# Fitting a helical minibinder to a restriction endonuclease

The target is a bacterial restriction endonuclease, a DNA-cutting enzyme, or possibly one domain of it. Its site centres on a loop bearing acidic and aromatic side chains.

Target sequence: MTEGAQFREALNRIVREEGFGQPLQAASLDGRLGAWTKALTAAVVESCESLGWRASAKDHRLELLPEPRSEYLGMDVVAFGGEGKRWRFPLAVMELENQARADRIGYSLWKVLCVRAALRAVFCYRKDAGEVSSLMNQLSRDVIASMGLTERADLAGETIVVVGSRGDADTFPYGFFHWWELNRSTGKFERI

Starting binder, 63 residues: SKEIRELKRELRLKQKLLRKKQEKLKHAEKLSPDAVELYRAPVAELKREIEEVKRRIREAERQ

Modelled complex:
């Protein structure tokens, strides 16, 4: 099972647990983006930790590397393998983007694509699940198509975009997160 | 049991979600064939998921 599939299964399991799911649902229903980010960060870190990864984020400081940090590489979440050398390289890098504007989401996607990792993930949002496909088409057209042939050929690892539909918080977690994976061969995102 | 309660909660929420999606499909049918295609597959997938949850509940209740 790939790192992306492992992470997706772990997050889906974790957000179904009351301790993680209830704060996420409440924050989304109340429109409290700060509380949402805090709850999502906790769920993402727990998902990573449940896989044996070590994850850094705001309020989740790691002392794993010789230079301890909460936010390595200016990323919202960075995860490392469970064992390794003193200067471990990232296994996963993730951005949690609350802004709805497509160029802000595009910046977050571009940012994770600048990093060598087994898994790159962007969490972003639309009001309705019916708007997800058009966002994904725009990200492929604007960001992926901007990569040169060498950059795309050298792109290793998985790149996923997770789109939360804000209008479905009342049935959270069901129907909320929509998972899309980059197909390197076509340059398009495909529904998982 | 806890497993059965969690499965029944999942069933209730997915049935609620299905009703929401079916309402959107009904409105899309009034608009265009392209709008219908946006919702048809998600509705079919959710119906399959609901039947699987029902099956799991029946199996769990037999134990």
């Amino acid at each position: 099972m790939t790192e992306g599939a492992q992470f997706r299964e772990a997050l889906n399991r974790i957000v179904r647990e009351e301790g993680f799911g209830q704060p996420l649902q409440a924050a989304s229903l109340d429109g409290r983006l700060g509380a949402w980010t805090k709850a999502l960060t906790a769920a993402v870190v727990e998902s990573c930790e449940s896989l044996g990864w070590r994850a850094s984020a705001k309020d989740h400081r790691l002392e794993l590397l010789p230079e301890p940090r909460s936010e390595y590489l200016g990323m919202d979440v960075v995860a490392f393998g469970g064992e390794g050398k003193r200067w471990r390289f990232p296994l996963a890098v993730m951005e949690l983007e609350n802004q709805a504007r497509a160029d802000r989401i595009g910046y977050s996607l571009w940012k994770v694509l600048c990093v060598r990792a087994a898994l790159r993930a962007v969490f972003c949002y639309r009001k309705d699940a019916g708007e997800v496909s058009s966002l994904m088409n725009q990200l492929s057209r604007d960001v992926i198509a901007s990569m040169g042939l060498t950059e795309r050929a050298d792109l290793a690892g998985e790149t996923i975009v997770v789109v939360g539909s804000r209008g479905d918080a009342d049935t959270f977690p069901y129907g909320f997160f929509h998972w899309w994976e980059l197909n390197r061969s076509t340059g398009k995102f495909e529904r998982i | 049991s806890k497993e059965i309660r969690e499965l029944k909660r999942e069933l209730r929420l997915k049935q609620k979600l299905l009703r929401k999606k079916q309402e959107k499909l009904k409105h899309a049918e009034k608009l265009s064939p392209d709008a219908v295609e946006l919702y048809r597959a998600p509705v079919a997938e959710l119906k399959r998921e609901i039947e699987e949850v029902k099956r799991r509940i029946r199996e769990a209740e037999r134990q």

Every structure and outcome here comes from computation rather than measurement.

The starting binder docks through its first helix. Its E10, L13, K14 and L17 gather around target Y174, while its K16, K20 and K24 form salt bridges with target aspartates. Each mutant is built from, and compared with, the best design so far: the incumbent.

## 1. K20W

What's the call on K20W: keep, cut, or indifferent? Cut; predicted binding is far worse. Binder K20 pairs with target D168 and D170 and hydrogen-bonds to the backbone of G167. Tryptophan is bulky and uncharged, probably a poor match for this acidic patch, and the mutant has no reliable docking position.

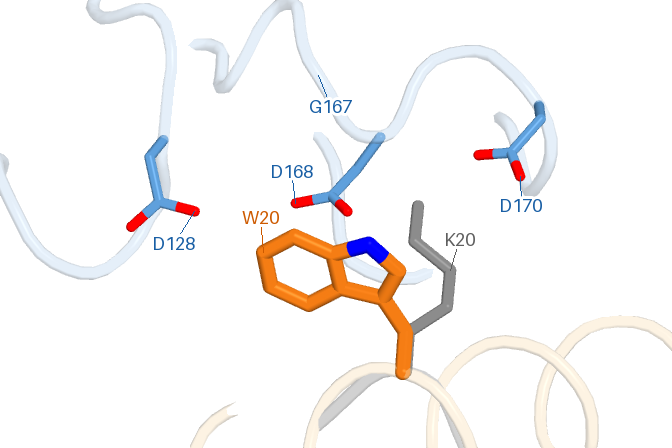
K20W overlaid on the earlier pose, with the old side chain gray, the new one orange, and target D128, G167, D168 and D170 blue. Here and below, any dashes link polar atoms that lie close in one sampled model; a bond that most other predictions lack is treated as absent in the text.

## 2. R9Y/E10Y

Is the binder predicted to be worse than the incumbent after R9Y/E10Y? Yes, much worse. Binder R9 only grazes target F172, while E10 rests against Y174. With tyrosines replacing both charged residues, no convincing complex forms, and either change could be responsible.

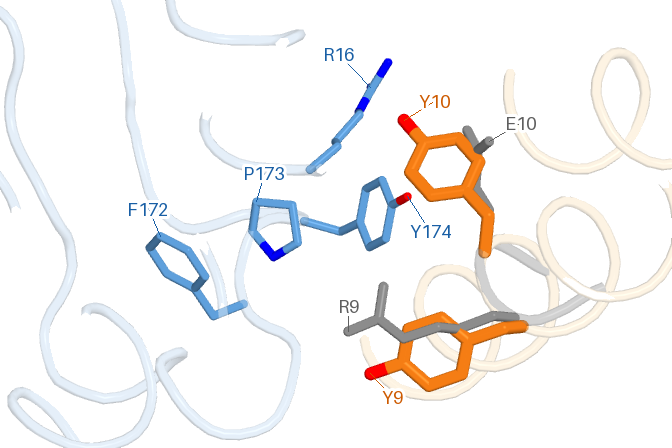
R9Y/E10Y overlaid on the earlier pose, near target R16, F172, P173 and Y174.

## 3. K21Y/E45D

Is predicted binding gained or reduced with K21Y/E45D? Reduced, sharply. Neither K21 on the binder's first helix nor E45 on its second holds a steady contact with the target, yet the mutant cannot be placed with confidence. The contacts don't explain this loss.

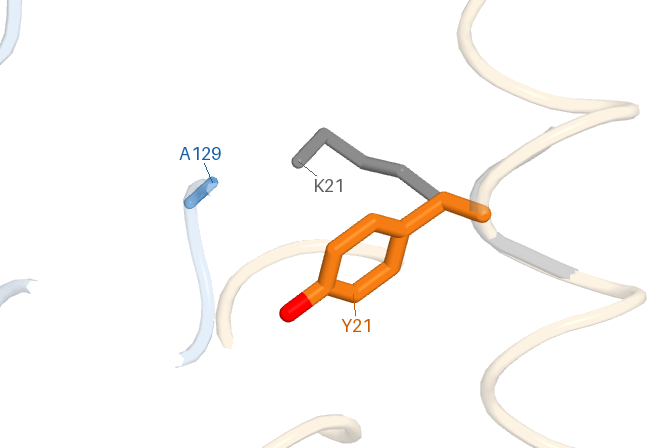
K21Y overlaid on the earlier pose, near target A129.

## 4. L13Y

Does L13Y enhance modelled binding? No, it diminishes it. Binder L13 lies against target Y174, but the mutant docks differently, leaving its tyrosine without a stable partner. The larger, more rigid side chain may not fit where leucine does.

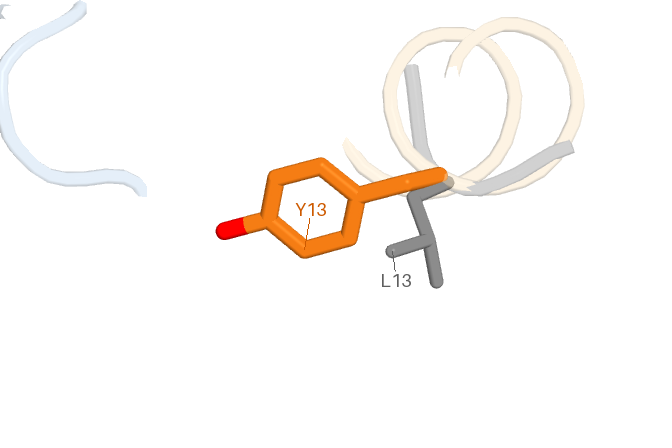
L13Y with the old binder overlaid on the new pose, and no target residue near enough to draw.

## 5. L13T

Is binding expected to be worse or better with L13T? Worse. Again the pose shifts, and binder position 13 loses its hold on target Y174. Since both a larger and a smaller hydroxyl-bearing residue fall short, leucine's shape and greasiness probably matter.

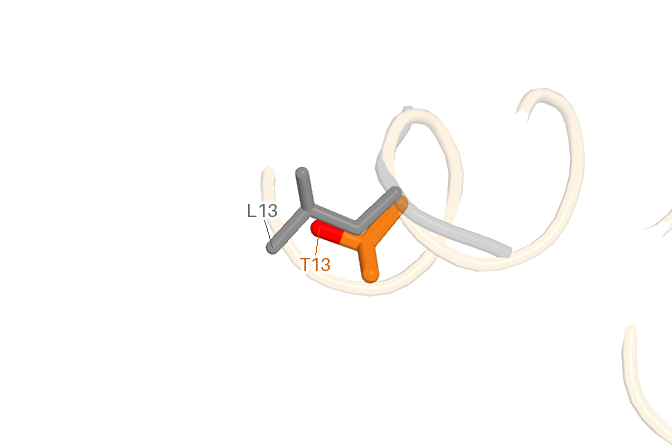
L13T with the old binder overlaid on the new pose, and no target residue within drawing range.

## 6. K20E

Keep, cut, or shrug at K20E? Cut; computed binding falls steeply, and no dependable pose remains. Glutamate puts a negative charge where the binder's lysine meets target D168 and D170, likely turning attraction into repulsion. Together with K20W, this suggests the position needs its positive charge.

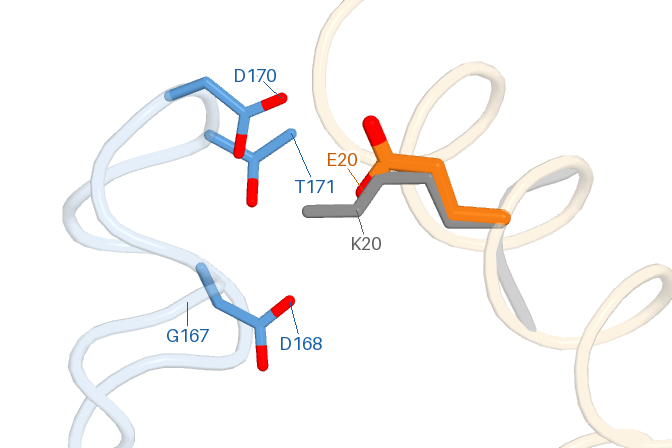
K20E overlaid on the earlier pose, beside target G167, D168, D170 and T171.

## 7. K14V/P42Y

Does K14V/P42Y make a worse binder than the incumbent? No, it is predicted to bind better, and it becomes the new incumbent. Binder V14 still touches target Y174, without lysine's positive charge near target R16. On the second helix, where P42 has no steady contact, Y42 nestles against target A129, H178 and R191 and hydrogen-bonds to H178.

Elsewhere, binder L38 reaches target W180, K21 pairs with D168, and L17 trades T171 for D168. Binder K24 loses its salt bridge to D128, and K16 its packing against D170. Recruiting the second helix plausibly helps, though neither change can take sole credit.

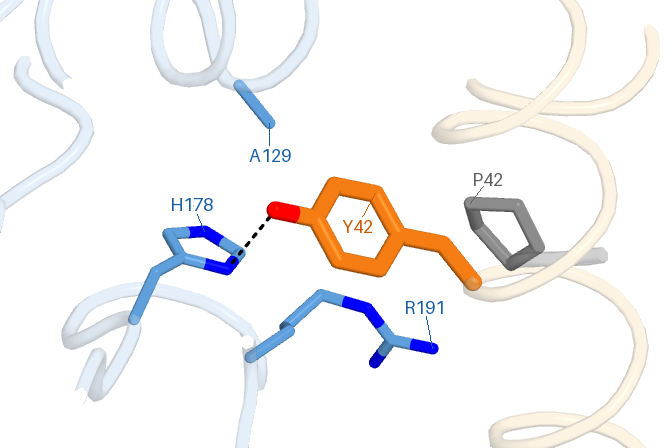
P42Y beside target A129, H178 and R191.

## 8. V14A/A35L

Is modelled binding gained or reduced with V14A/A35L? Greatly reduced, with no trustworthy pose. Alanine offers target Y174 less surface than binder V14 does, while leucine adds bulk where binder A35 just brushes target G130. Lost packing, crowding or both could be at work.

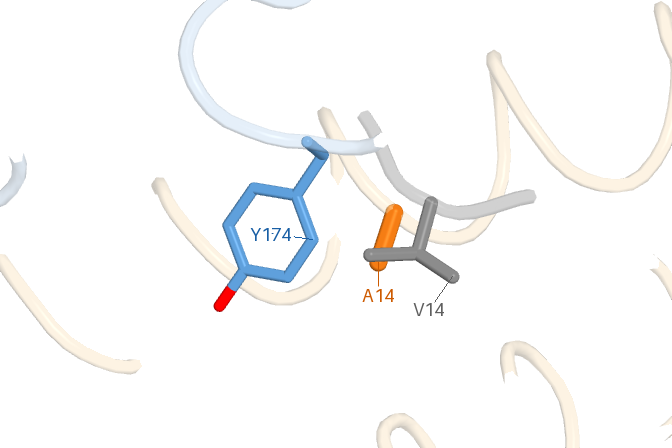
V14A beside target Y174.

## 9. E10F/Y42W

Is predicted binding enhanced by E10F/Y42W? No, it is heavily diminished. Binder F10 keeps the contact with target Y174. Binder W42 still meets A129 and H178 and adds G175, but loses R191 and the hydrogen bond to H178. Binder L17 and L38 also let go of target D168 and W180, respectively, so the added bulk may unsettle the wider fit.

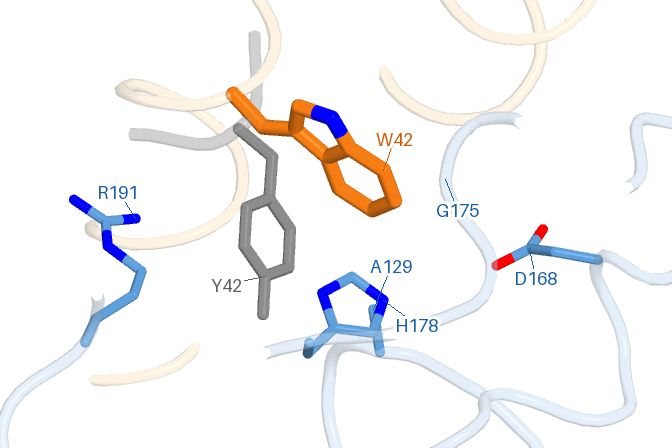
Y42W among target A129, D168, G175, H178 and R191.

## 10. L38I

Is computed binding worse or better with L38I? Worse. Binder L38 touches target W180 and R191, whereas isoleucine retains only W180. Binder Y42 also leaves R191 and moves its hydrogen bond from target H178 to the G175 backbone. Isoleucine branches closer to the main chain, a shape that may suit this surface less well.

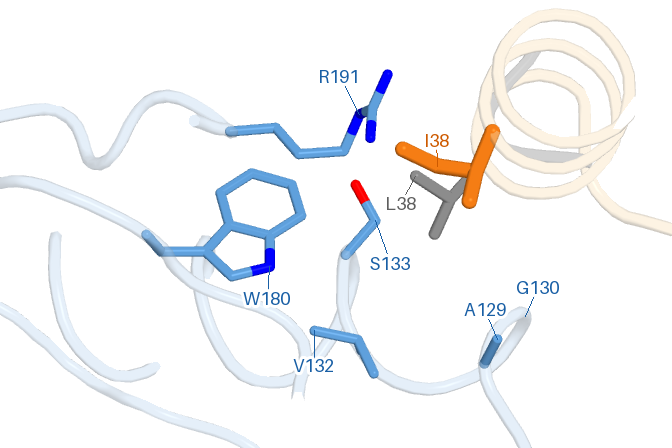
L38I among target A129, G130, V132, S133, W180 and R191.

## 11. E10D/L13V

Is E10D/L13V a keep, a cut, or a toss-up? A cut; predicted binding worsens. Binder D10 stays against target Y174 and even adds a hydrogen bond to it, while V13 preserves leucine's contacts with T171 and Y174. Shorter side chains might fit less snugly, but the contacts themselves offer no explanation.

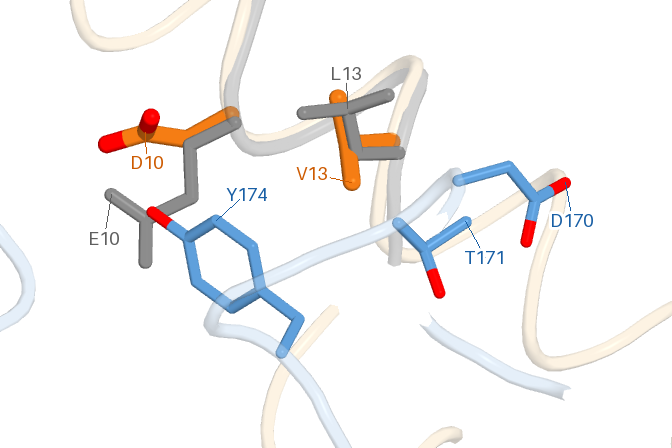
E10D/L13V beside target D170, T171 and Y174.

## 12. L13F/V14F

Should we expect a worse binder than the incumbent after L13F/V14F? Yes, the prediction is far worse. Binder L13 and V14 both sit against target Y174, with L13 also touching T171. Neighbouring phenylalanines may overcrowd that spot, and the mutant finds no well-defined placement.

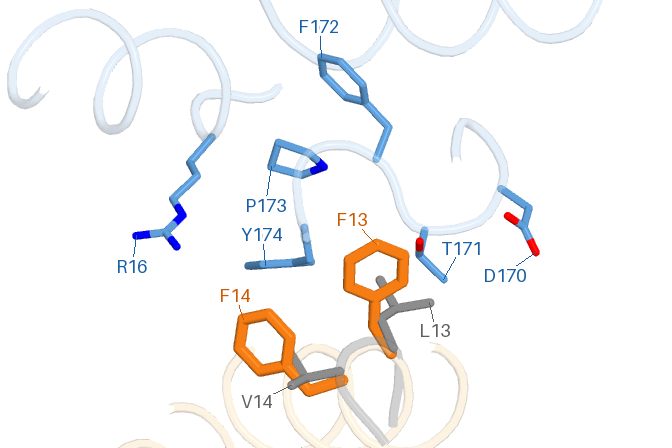
L13F/V14F overlaid on the earlier pose, near target R16, T171, F172 and Y174.

## 13. Y39H/Y42W

Does Y39H/Y42W gain or lose predicted binding? It loses. Binder Y39 lies against target G130 and hydrogen-bonds to its backbone and to D128; the shorter histidine hardly reaches G130. Binder W42 again lacks the H178 hydrogen bond and the R191 contact, and L17 leaves D168. Losing either tyrosine could account for the decline.

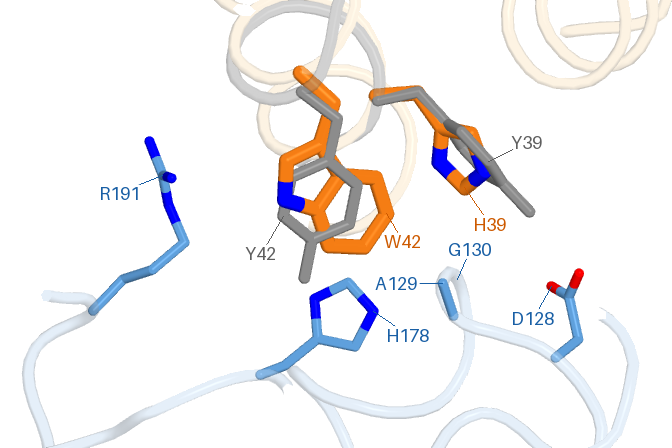
Y39H/Y42W beside target D128, A129, G130, H178 and R191.

## 14. E10Q/L13M

Does E10Q/L13M enhance computed binding? No, it is essentially unaltered, so the incumbent stays. Binder Q10 keeps target Y174, and M13 keeps T171 and Y174, probably because each resembles its predecessor in size. Binder Y42 leaves R191 and switches its hydrogen bond from H178 to the G175 backbone, just as with L38I, so that rearrangement need not be costly.

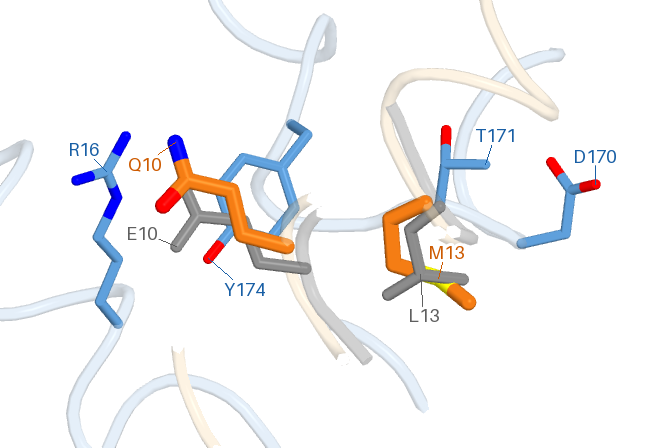
E10Q/L13M beside target R16, D170, T171 and Y174.

## 15. E45D

Is modelled binding worse or better with E45D? Better, and the change is carried forward. Binder residue 45 forms a salt bridge with target R191 both before and after. Around it, binder L38 gains target V132 and S133, K24 regains D128, and Y42 loses R191. The shorter acid may let the second helix settle more favorably.

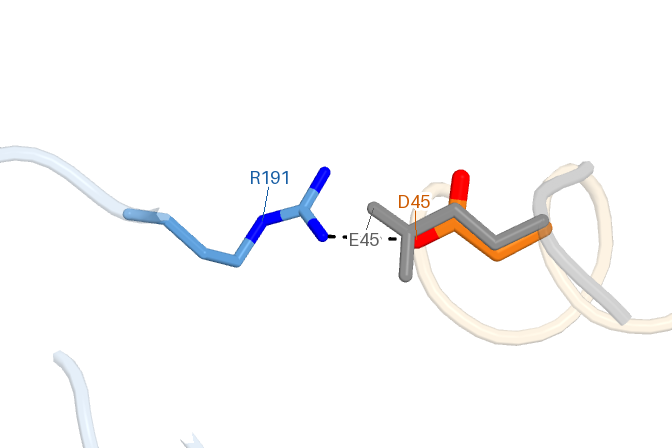
E45D beside target R191.

## 16. V14K/K21Y

What's your call on V14K/K21Y: keep, cut, or indifferent? Keep; predicted binding improves, making this the incumbent. Binder Y21 replaces lysine's salt bridge to target D168 with a hydrogen bond and lies against D168 and A129. The restored binder K14 still touches Y174, despite the like charge of nearby target R16. Binder Y39 gains A129, while L17 loses Y174, K20 its bridge to D170, and L38 its contact with W180.

The new tyrosine packing may outweigh those losses, although the changes are not tested separately. K21Y and E45D, so damaging together in mutant 3, now coexist, perhaps because the second helix is engaged.

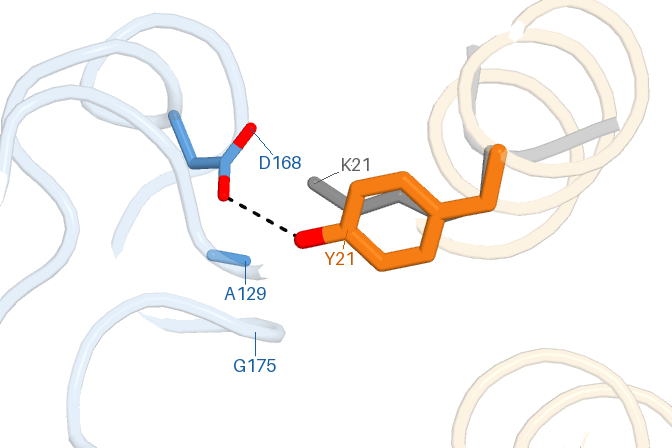
K21Y beside target A129, D168 and G175.

## What this target wants

The best design is mutant 16, which differs from the start by K21Y/P42Y/E45D. It has a confidently modelled interface and is predicted to bind far better than the starting binder.

Final sequence: SKEIRELKRELRLKQKLLRKYQEKLKHAEKLSPDAVELYRAYVADLKREIEEVKRRIREAERQ

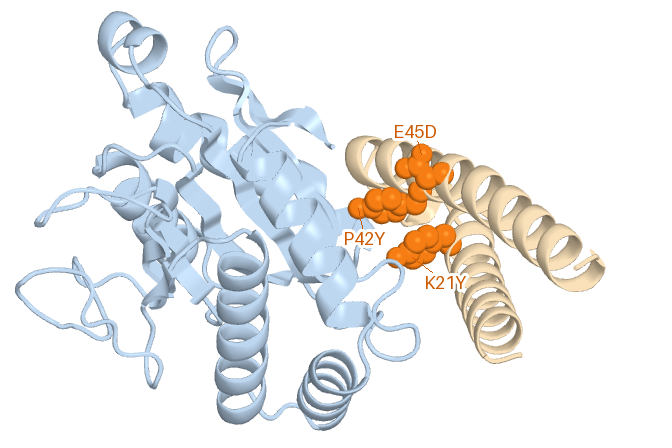
The final complex, with the target pale blue, the binder pale orange, and side chains that differ from the start as orange spheres.

The predictions favor a binder that engages both helices. On the first, they favor a medium-sized hydrophobic residue at 13, leucine or apparently methionine, against target T171 and Y174, supported by E10 and lysine or valine at 14. The target's acidic loop suits binder K16 and especially K20, with L17 and Y21 resting against target D168.

On the second helix, they favor leucine at 38 near target V132 and S133, tyrosines at 39 and 42 that combine packing with hydrogen bonds around target A129, G130 and H178, and aspartate at 45 opposite target R191.

They disfavor tryptophan or glutamate at binder position 20, tyrosine or threonine at 13, and isoleucine at 38. Mutants that crowd target Y174 with aromatics, trim side chains there to D10, V13 or A14, or carry W42 also fare poorly, though most of that evidence comes from paired changes. Context matters too: Y21 and D45 are favored here only in designs that already carry Y42.